# An antibody Fv against a Bacillus acyl carrier protein

The target is an acyl carrier protein from Bacillus, a member of a family that ferries acyl chains between enzymes.

Target sequence: MSETISKKVRLIISDVAEMEIEQIDFNSDLIDDLGIDSMMTLEIVTELERTFHIKLEEEELQDITDVNSVIEVVSKKIK

The site is mostly helical and rich in acids, including D15, E43, E47 and the loop residues E18 and E20. Among them sit the basic K7 and R50 and the hydrophobic L11, I12 and V16.

Starting heavy and light variable domains: VH: QVQLQESGGGLVNLGGSMTLSCVASGFSFEDREMSWVRQTPEKTLELVAAIDDEGEDAYYPDTLKGRVTISRDNAKKTLYLQMSSLNFEDTALYYCARFTYKSYSLGYWGQGTTVTVSS VL: DIELTQSPPSLPVSLGDQVSISCRSSQSLLDSVGTNLLHWYLQKPGQSPKLVIYKASRRDSGVPDRFSGSGSGTDFTLKISRVAAEDLGLYFCSQSLQLPWTFGSGTKLEIK

Computed backbone of the complex, before any changes:
């Protein structure tokens, strides 16, 4: 369950950032390490909401800084 | 540089069987959902089958259920399509394609392998 | 199944022309997160389909800005504002809202 969430999150980020999944470390900073800008962030959030059938609130989006934080936020919303 | 290379097509008799293969490179094949799409001589595109990353769930259109099987060998980075009870309507160019989350669609396609069903 | 109706089936053009291709869906392609899951592919002669526009209006990487997509719900348009020789071929719309994913019947863009 958690590994499946982790994989899909990394695939979504890798697709939007146009990087290989092996380049997407859990501790990678979305902005500083992966170069994800505000439009790419909206794209990622949309794909997360579609893929996991969740709605991410603005408060939750503020907690997102690295790949691990994305996985944590998504995992909590699914529960 | 995503690459998908189909093979195994050719001439096959009415009512026969055949297996198509697609070898993948340039991406983490074992993490990706994959599909077979065919293009008829009239140029119509049709989904034939789709399979998840682990090979546990497969989708088949109702018109093909029972005579088509999609499978994968992640160690060999290879996707398969097994078809049986072939009829003339199965004559087509068969493409291997990769699902991509960014576009939420089939973002990468191989070159295709031709199946021709004859009497 | 979601039916996609493309028009016209053939578009004879001169290079430099502006053209439009229509795709109509039998039901709305707007998903639960507000995205239209309608895509446009170009199949050049002797090649496999390649994504041009995804999610109705977004250009795939490397696609020139003379390509634009518009529309929502059931009615969609692909526009090419200065047809170049490399744009010739067969255009398909496609939906990924529900399985089976389906394709339009195609529009052939060719020189007069």
């Amino acid at each position: 369950m958690s590994e499946t969430i982790s994989k899909k999150v990394r695939l979504i980020i890798s697709d939007v950032a146009e990087m290989e999944i092996e380049q997407i470390d859990f501790n990678s900073d979305l902005i500083d390490d992966l170069g994800i800008d505000s439009m790419m962030t909206l794209e990622i959030v949309t794909e997360l909401e579609r893929t996991f059938h969740i709605k991410l609130e603005e408060e939750e989006l503020q907690d997102i800084t690295d790949v691990n934080s994305v996985i944590e936020v998504v995992s909590k919303k699914i529960k | 540089q995503v690459q998908l290379q189909e093979s195994g097509g050719g001439l096959v008799n009415l009512g026969g069987s055949m297996t198509l293969s697609c070898v993948a490179s340039g991406f983490s094949f074992e993490d990706r959902e994959m599909s077979w799409v065919r293009q008829t001589p009239e140029k119509t595109l049709e989904l034939v089958a789709a399979i998840d990353d682990e090979g546990e769930d497969a989708y088949y259109p109702d018109t093909l259920k029972g005579r088509v099987t999609i499978s994968r060998d992640n160690a060999k980075k290879t996707l398969y399509l097994q078809m049986s009870s072939l009829n003339f309507e199965d004559t087509a160019l068969y493409y291997c394609a990769r699902f991509t989350y960014k576009s939420y669609s089939l973002g990468y396609w191989g070159q295709g392998t031709t199946v021709t069903v004859s009497s | 199944d979601i039916e996609l109706t493309q028009s016209p089936p053939s578009l004879p053009v001169s290079l430099g022309d502006q053209v439009s291709i229509s795709c109509r869906s039998s039901q709305s392609l707007l998903d639960s997160v507000g995205t239209n899951l309608l895509h446009w592919y170009l199949q050049k002669p002797g090649q496999s389909p390649k994504l041009v526009i995804y999610k109705a209006s977004r250009r795939d990487s490397g696609v020139p800005d003379r390509f634009s997509g518009s529309g929502s719900g059931t009615d969609f348009t692909l526009k090419i504002s200065r047809v170049a020789a490399e744009d010739l071929g067969l255009y398909f719309c496609s939906q990924s809202l529900q399985l089976p994913w389906t394709f339009g019947s195609g529009t052939k863009l060719e020189i007069k």

Nothing here is tested at the bench: all structures and effects on binding are computed. Numbering is sequential along each chain. Binder residues are labelled heavy or light, and unlabelled residues are the target's. Each design is built on and compared with the baseline, the best design so far.

## The contacts around R50

For heavy Y104Q with light V33W and K55Y, the model expects binding to fall sharply. Light W33 lies against E49 and R50 as valine does, and heavy Q104 keeps the contact with R50 while adding a hydrogen bond to E47. Light Y55 hydrogen-bonds to E47 and R50, removing a positive charge near R50 but also the lysine's salt bridge to E47. The new hydrogen bonds may not repay the loss of that bridge and of the heavy-chain ring.

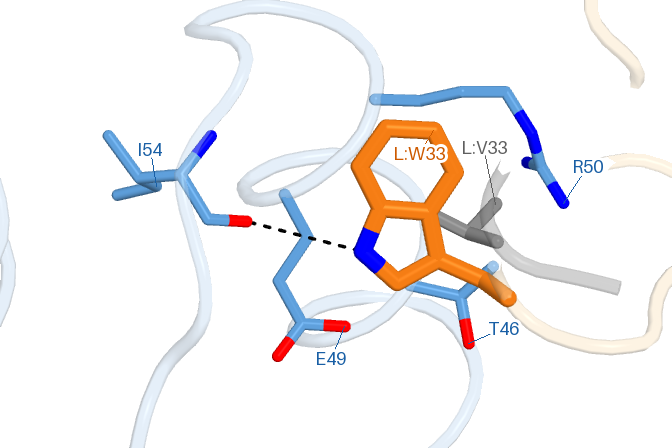
Light V33W beside T46, E49 and R50, with the old side chain gray, the new one orange and the target's residues blue. Each close-up shows one of several predicted models, with close polar atoms joined by dashes; a bond that most other predictions lack is treated as absent in the text.

## The heavy loops near D15 and E20

The design with heavy F27Y, S28G and T100V is predicted to bind more weakly than the baseline. Heavy Y27 rests on E20, which phenylalanine only grazes, while heavy G28 gives up serine's faint contact with I21 and E22. Heavy V100 meets D15 as threonine does. These small shifts do not clearly explain the decline.

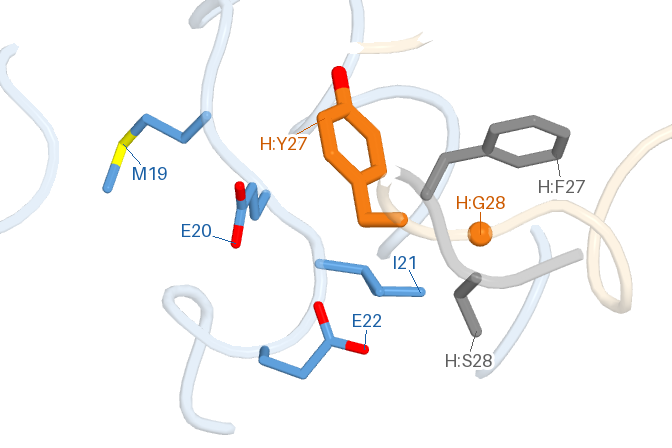
Heavy F27Y and S28G near E20, I21 and E22.

Once heavy S28A, R32N and R98Q are made, the modelled interaction is badly undermined, and the complex cannot be placed reliably. In the baseline, heavy R32 lies on L11 and forms a salt bridge with D15, while heavy R98 skims D15 and heavy S28 makes only marginal contact. Removing both positive charges beside this aspartate is a plausible cause.

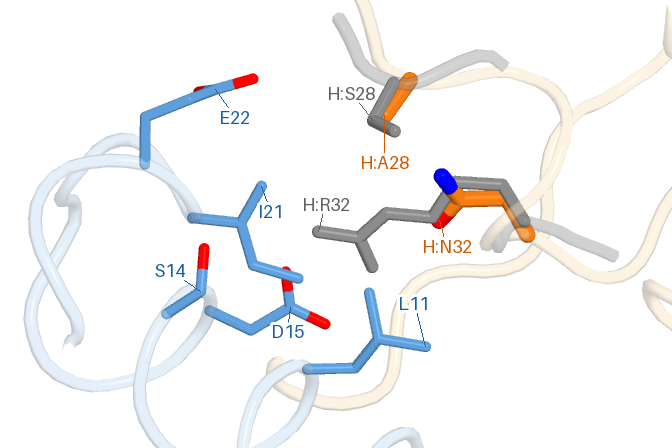
Heavy R32N and S28A with L11, D15, I21 and E22.

## Light loops and the central heavy loop

The binder bearing light V33I and D60A is predicted to stick better than the baseline. Light I33 covers E49 and R50 as valine does, with an extra carbon to set against their aliphatic stems. Light position 60 has no steady contact before or after, though dropping an acid could ease repulsion from an acidic target. Heavy Y101 also gains packing against D15. Neither mutation can be credited alone, and both enter the baseline.

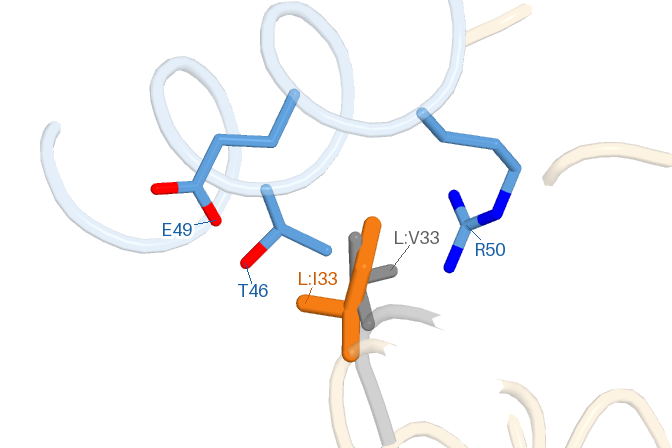
Light V33I beside T46, E49 and R50.

Next to this baseline, the design with heavy Y101A and light D31Y and L37Y is expected to bind far worse, and its placement is uncertain. Heavy Y101 spreads over L11, I12 and D15, a surface that alanine is too small to cover. Light D31Y removes a salt bridge to R50, and light L37Y adds bulk near the same arginine. Either side of the interface could be responsible.

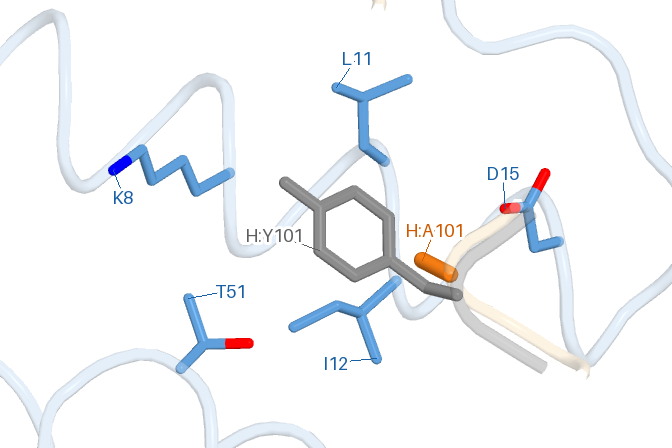
Heavy Y101A with L11, I12 and D15.

For heavy G26N and T100I, the model expects binding to rise. Heavy N26 only brushes E20, as glycine does, and heavy I100 touches D15 less than threonine. Nearby, heavy R32 gains a hydrogen bond to S14, while heavy D31 loses contact with L11. The benefit may come from a small adjustment of the loops, since neither new side chain adds an obvious contact. Both mutations are carried forward.

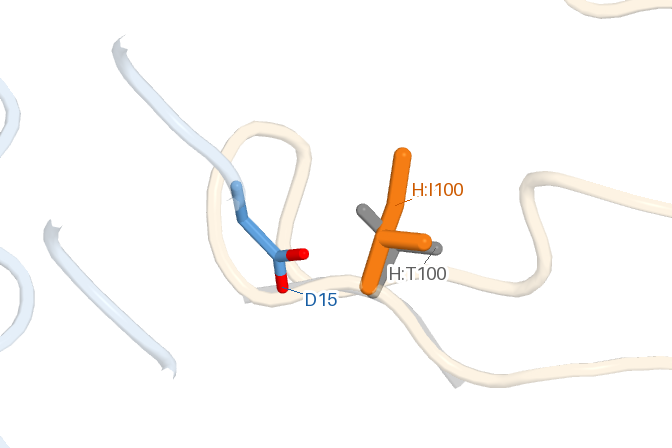
Heavy T100I beside D15.

The design with heavy R32Y, I100Y and K102W has much weaker predicted binding than the baseline, and no dependable structure emerges. Heavy K102 normally lies along D15 and V16 and pairs with E18, while heavy R32 pairs with D15. Aromatic rings cannot replace those salt bridges and, together with heavy Y100, may crowd the helix.

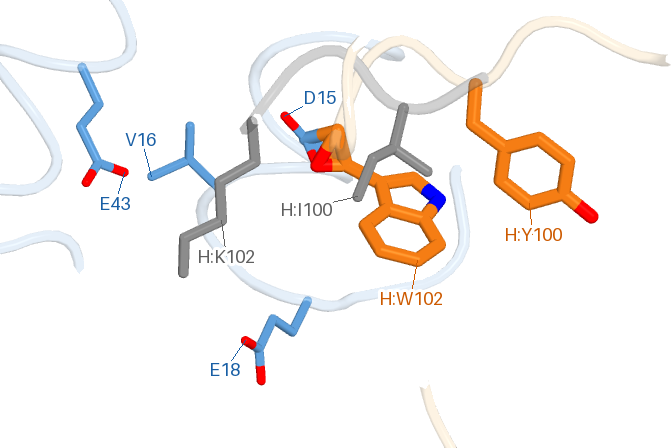
Heavy K102W and I100Y with D15, V16, E18 and E43.

## Where the chains meet at R50

Once heavy S28I, heavy Y104Q and light L37Y are made, the computed interaction is greatly weakened, with no trustworthy binding geometry. Heavy Y104 and light L37 both rest against R50 in the baseline, whereas heavy S28 sits at the distant rim. Losing one ring and introducing another elsewhere may spoil the fit around the arginine.

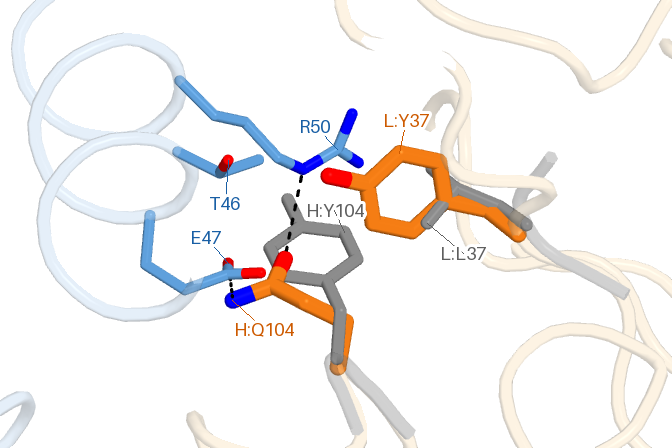
Heavy Y104Q and light L37Y with T46, E47 and R50.

The binder bearing heavy Y104E with light I33T and R58H is predicted to stick far worse, and the model cannot settle where it sits. Glutamate might in principle pair with R50, but it replaces the ring that lies against that residue and brings a negative charge near E47. Light T33 offers E49 and R50 less hydrophobic surface, and a mostly neutral histidine is a poor substitute for light R58's salt bridge to E43.

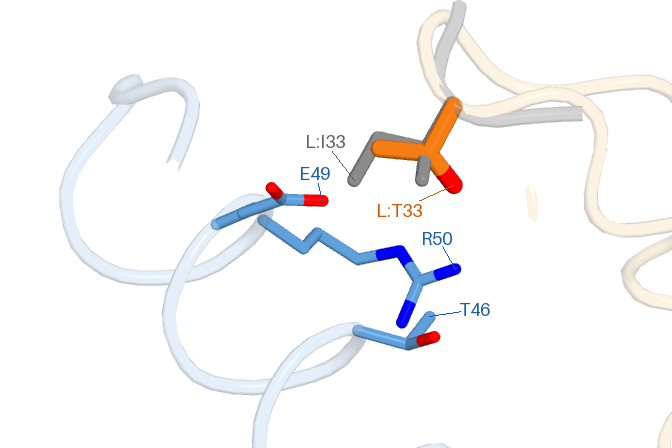
Light I33T near T46, E49 and R50, with the variant overlaid on the earlier design's pose.

## The rims and the L11–D15 patch

Next to the baseline, the design with heavy N26G, heavy I100T and light I33V is expected to bind worse. All three restore starting residues. Heavy G26 still skims E20, heavy T100 sits closer against D15, and light V33 reaches T46 as well as E49 and R50. However, the hydrogen bonds from heavy R32 to S14 and light Y54 to E43 disappear, as does a salt bridge from heavy R98 to D15. These indirect losses may outweigh the added packing.

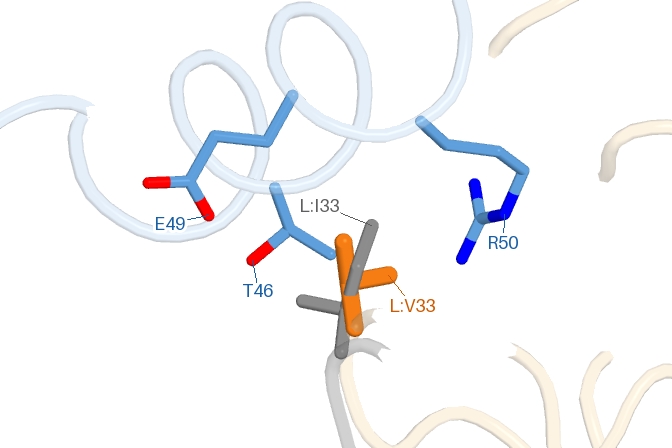
Light I33V beside T46, E49 and R50.

For heavy D31F and Y101L with light R58N, the model expects binding to fall steeply and offers no reliable complex. The mutations remove the salt bridges from heavy D31 to K7 and from light R58 to E43. Leucine keeps heavy position 101 hydrophobic, but may not span L11, I12 and D15 as tyrosine does.

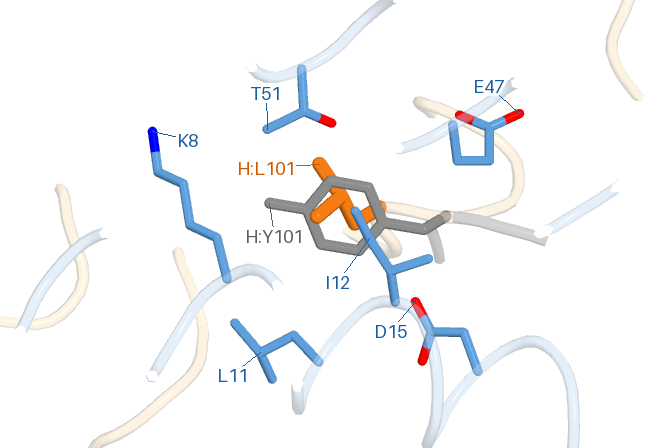
Heavy Y101L with L11, I12 and D15.

The design with heavy S28Y and R32Q is predicted to bind much more weakly, with its orientation left in doubt. Glutamine could hydrogen-bond to S14 as heavy R32 does, but it has no charge to offer D15. That loss is a likely contributor, although tyrosine could also be too bulky where serine just grazes E20, I21 and E22.

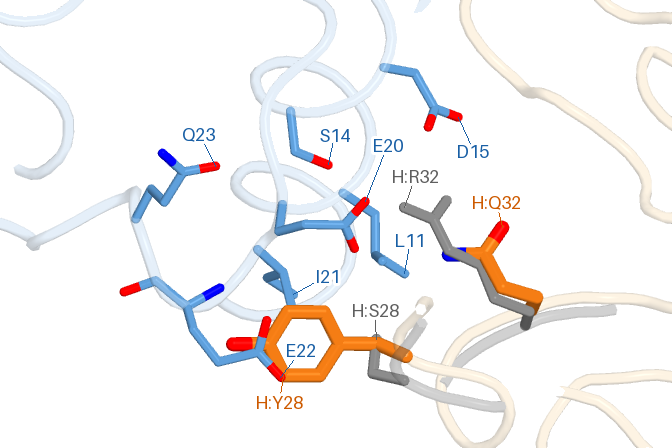
Heavy S28Y and R32Q near L11, D15 and E20–E22, with the variant overlaid on the earlier design's pose.

Once heavy Y101N and light D31W are made, the predicted interaction is severely undermined, and no convincing arrangement remains. Asparagine is small and polar, a poor match for L11 and I12. Tryptophan at light position 31 forfeits the salt bridge to R50. As in the design with heavy Y101A, both positions change together, so their costs cannot be separated.

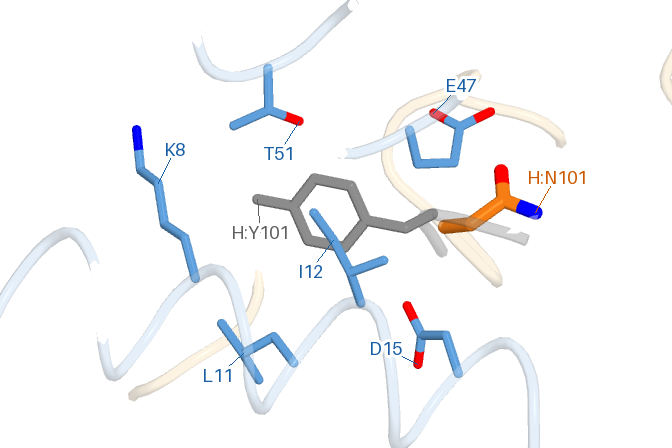
Heavy Y101N near L11, I12 and D15, with the variant overlaid on the earlier design's pose.

The binder bearing heavy R32W and Y101L is expected to stick far worse than the baseline, again without a reliable placement. Both original residues contact L11 and D15. Heavy Y101's hydrogen bond to D15 involves backbone and might survive substitution, but its ring and heavy R32's charge are gone. Hydrophobicity alone appears insufficient for this patch.

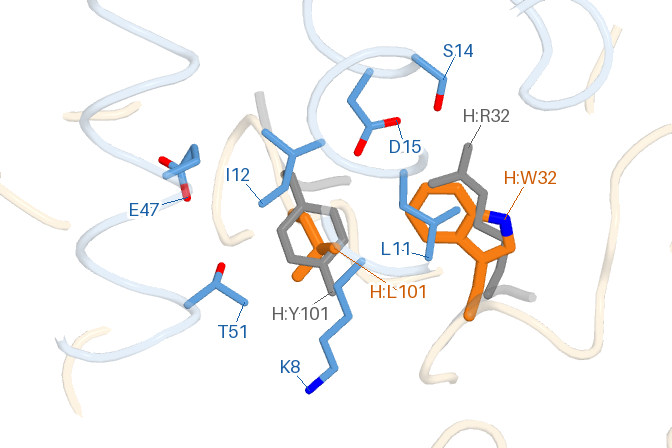
Heavy Y101L and R32W with L11, I12, S14 and D15.

## The acids D15, E18 and E43

Next to the baseline, the design with heavy E30G, I100N and K102R is predicted to bind better. Heavy R102 keeps lysine's contacts with D15, V16 and E18, and adds a hydrogen bond to the V16 backbone plus packing and a salt bridge with E43. Arginine's broad guanidinium group suits a place with several acceptors. Heavy N100 sits closer against D15 than isoleucine, heavy position 30 still only brushes K7, and light R58 gains packing on E43.

The links from heavy R32 to S14 and heavy R98 to D15 are lost. The new arginine is the most visible explanation for the gain, though it is not tested alone. All three mutations join the baseline.

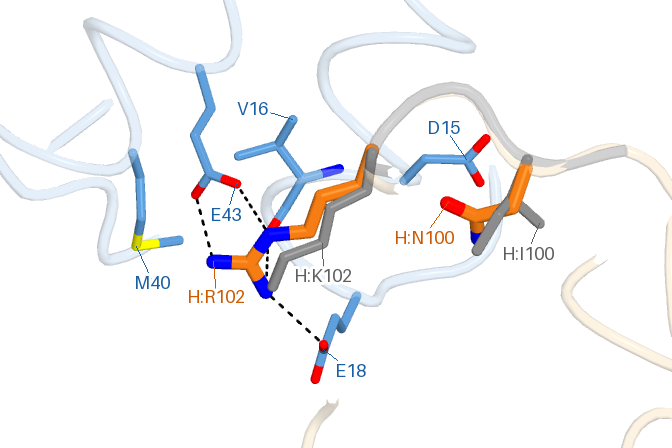
Heavy K102R and I100N with D15, V16, E18 and E43.

For heavy D53Y and R102K, the model expects binding to fall. Heavy Y53 lies against K7 but gives up aspartate's salt bridge to it. Lysine at heavy position 102 keeps E18 while losing E43 and the hydrogen bond to the V16 backbone. Heavy R32 regains S14, but heavy R98 loses a salt bridge to E20 and light R58 its packing on E43. This fits a preference for arginine at heavy position 102, although the change at K7 may share the blame.

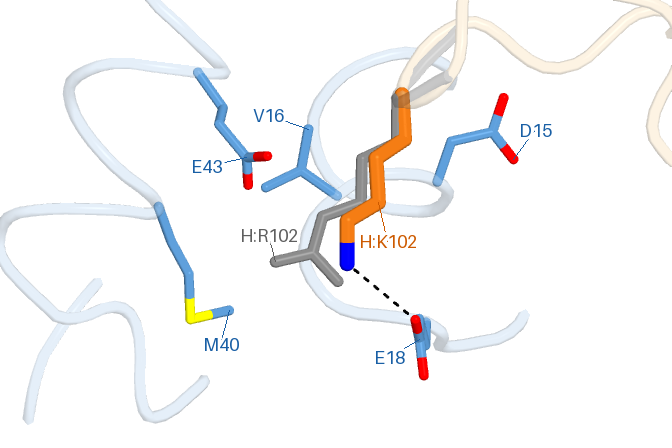
Heavy R102K with D15, V16, E18 and E43.

## The light loop over E49 and R50

The design with light D31N and I33V has far weaker predicted binding than the baseline, and its position on the target is unresolved. Asparagine is close to aspartate in shape but cannot form the salt bridge to R50. Valine at light position 33 contacts E49 and R50 in earlier well-defined complexes, so the lost charge is the likelier cause.

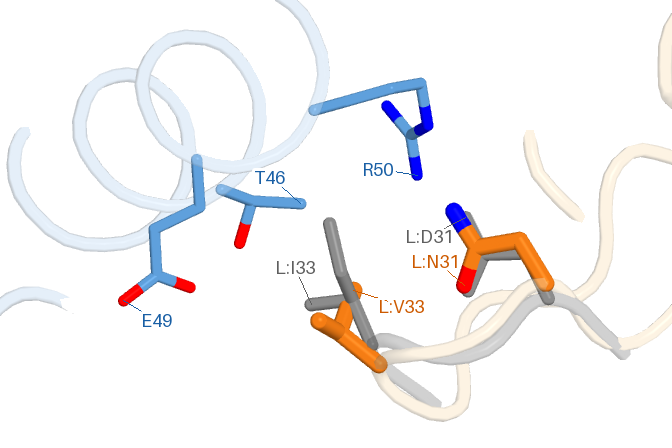
Light I33V and D31N near T46, E49 and R50, with the variant overlaid on the earlier design's pose.

## The whole interface

The best design carries heavy G26N, E30G, T100N and K102R with light V33I and D60A. It is predicted to bind far better than the starting Fv, with a confidently modelled interface.

Final sequence: VH: QVQLQESGGGLVNLGGSMTLSCVASNFSFGDREMSWVRQTPEKTLELVAAIDDEGEDAYYPDTLKGRVTISRDNAKKTLYLQMSSLNFEDTALYYCARFNYRSYSLGYWGQGTTVTVSS VL: DIELTQSPPSLPVSLGDQVSISCRSSQSLLDSIGTNLLHWYLQKPGQSPKLVIYKASRRASGVPDRFSGSGSGTDFTLKISRVAAEDLGLYFCSQSLQLPWTFGSGTKLEIK

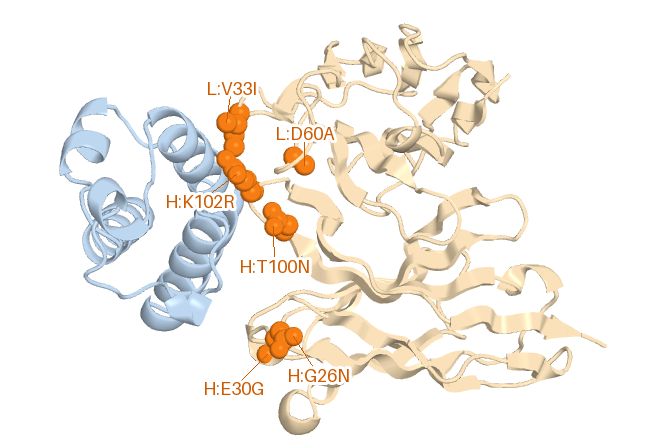
The final complex, with the target pale blue, the binder pale orange and side chains that differ from the start as orange spheres.

Because mutations come in groups, the preferences at single positions are inferences. On the heavy chain, the predictions favor charges that complement the target: R32 at D15, R102 between E18 and E43, R98 at E20, and the acids D31 and D53 facing K7. They also favor tyrosine at heavy position 101, covering L11 and I12. Heavy position 100 appears more tolerant, with threonine, isoleucine and asparagine each serving in a baseline.

Around R50, the predictions favor an acid at light position 31, a hydrogen bond from light T35, and close packing from heavy Y104, light L37 and light I33. Light K55 and R58 supply positive partners for E47 and E43, while light Y54 and S61 hydrogen-bond to E43 and E18.

The predictions argue against trading these salt bridges for neutral or aromatic side chains, replacing heavy Y101 or Y104 with smaller residues, and adding bulk beside R50. They favor modest changes that keep the existing charge pairs and extend them to neighboring acids.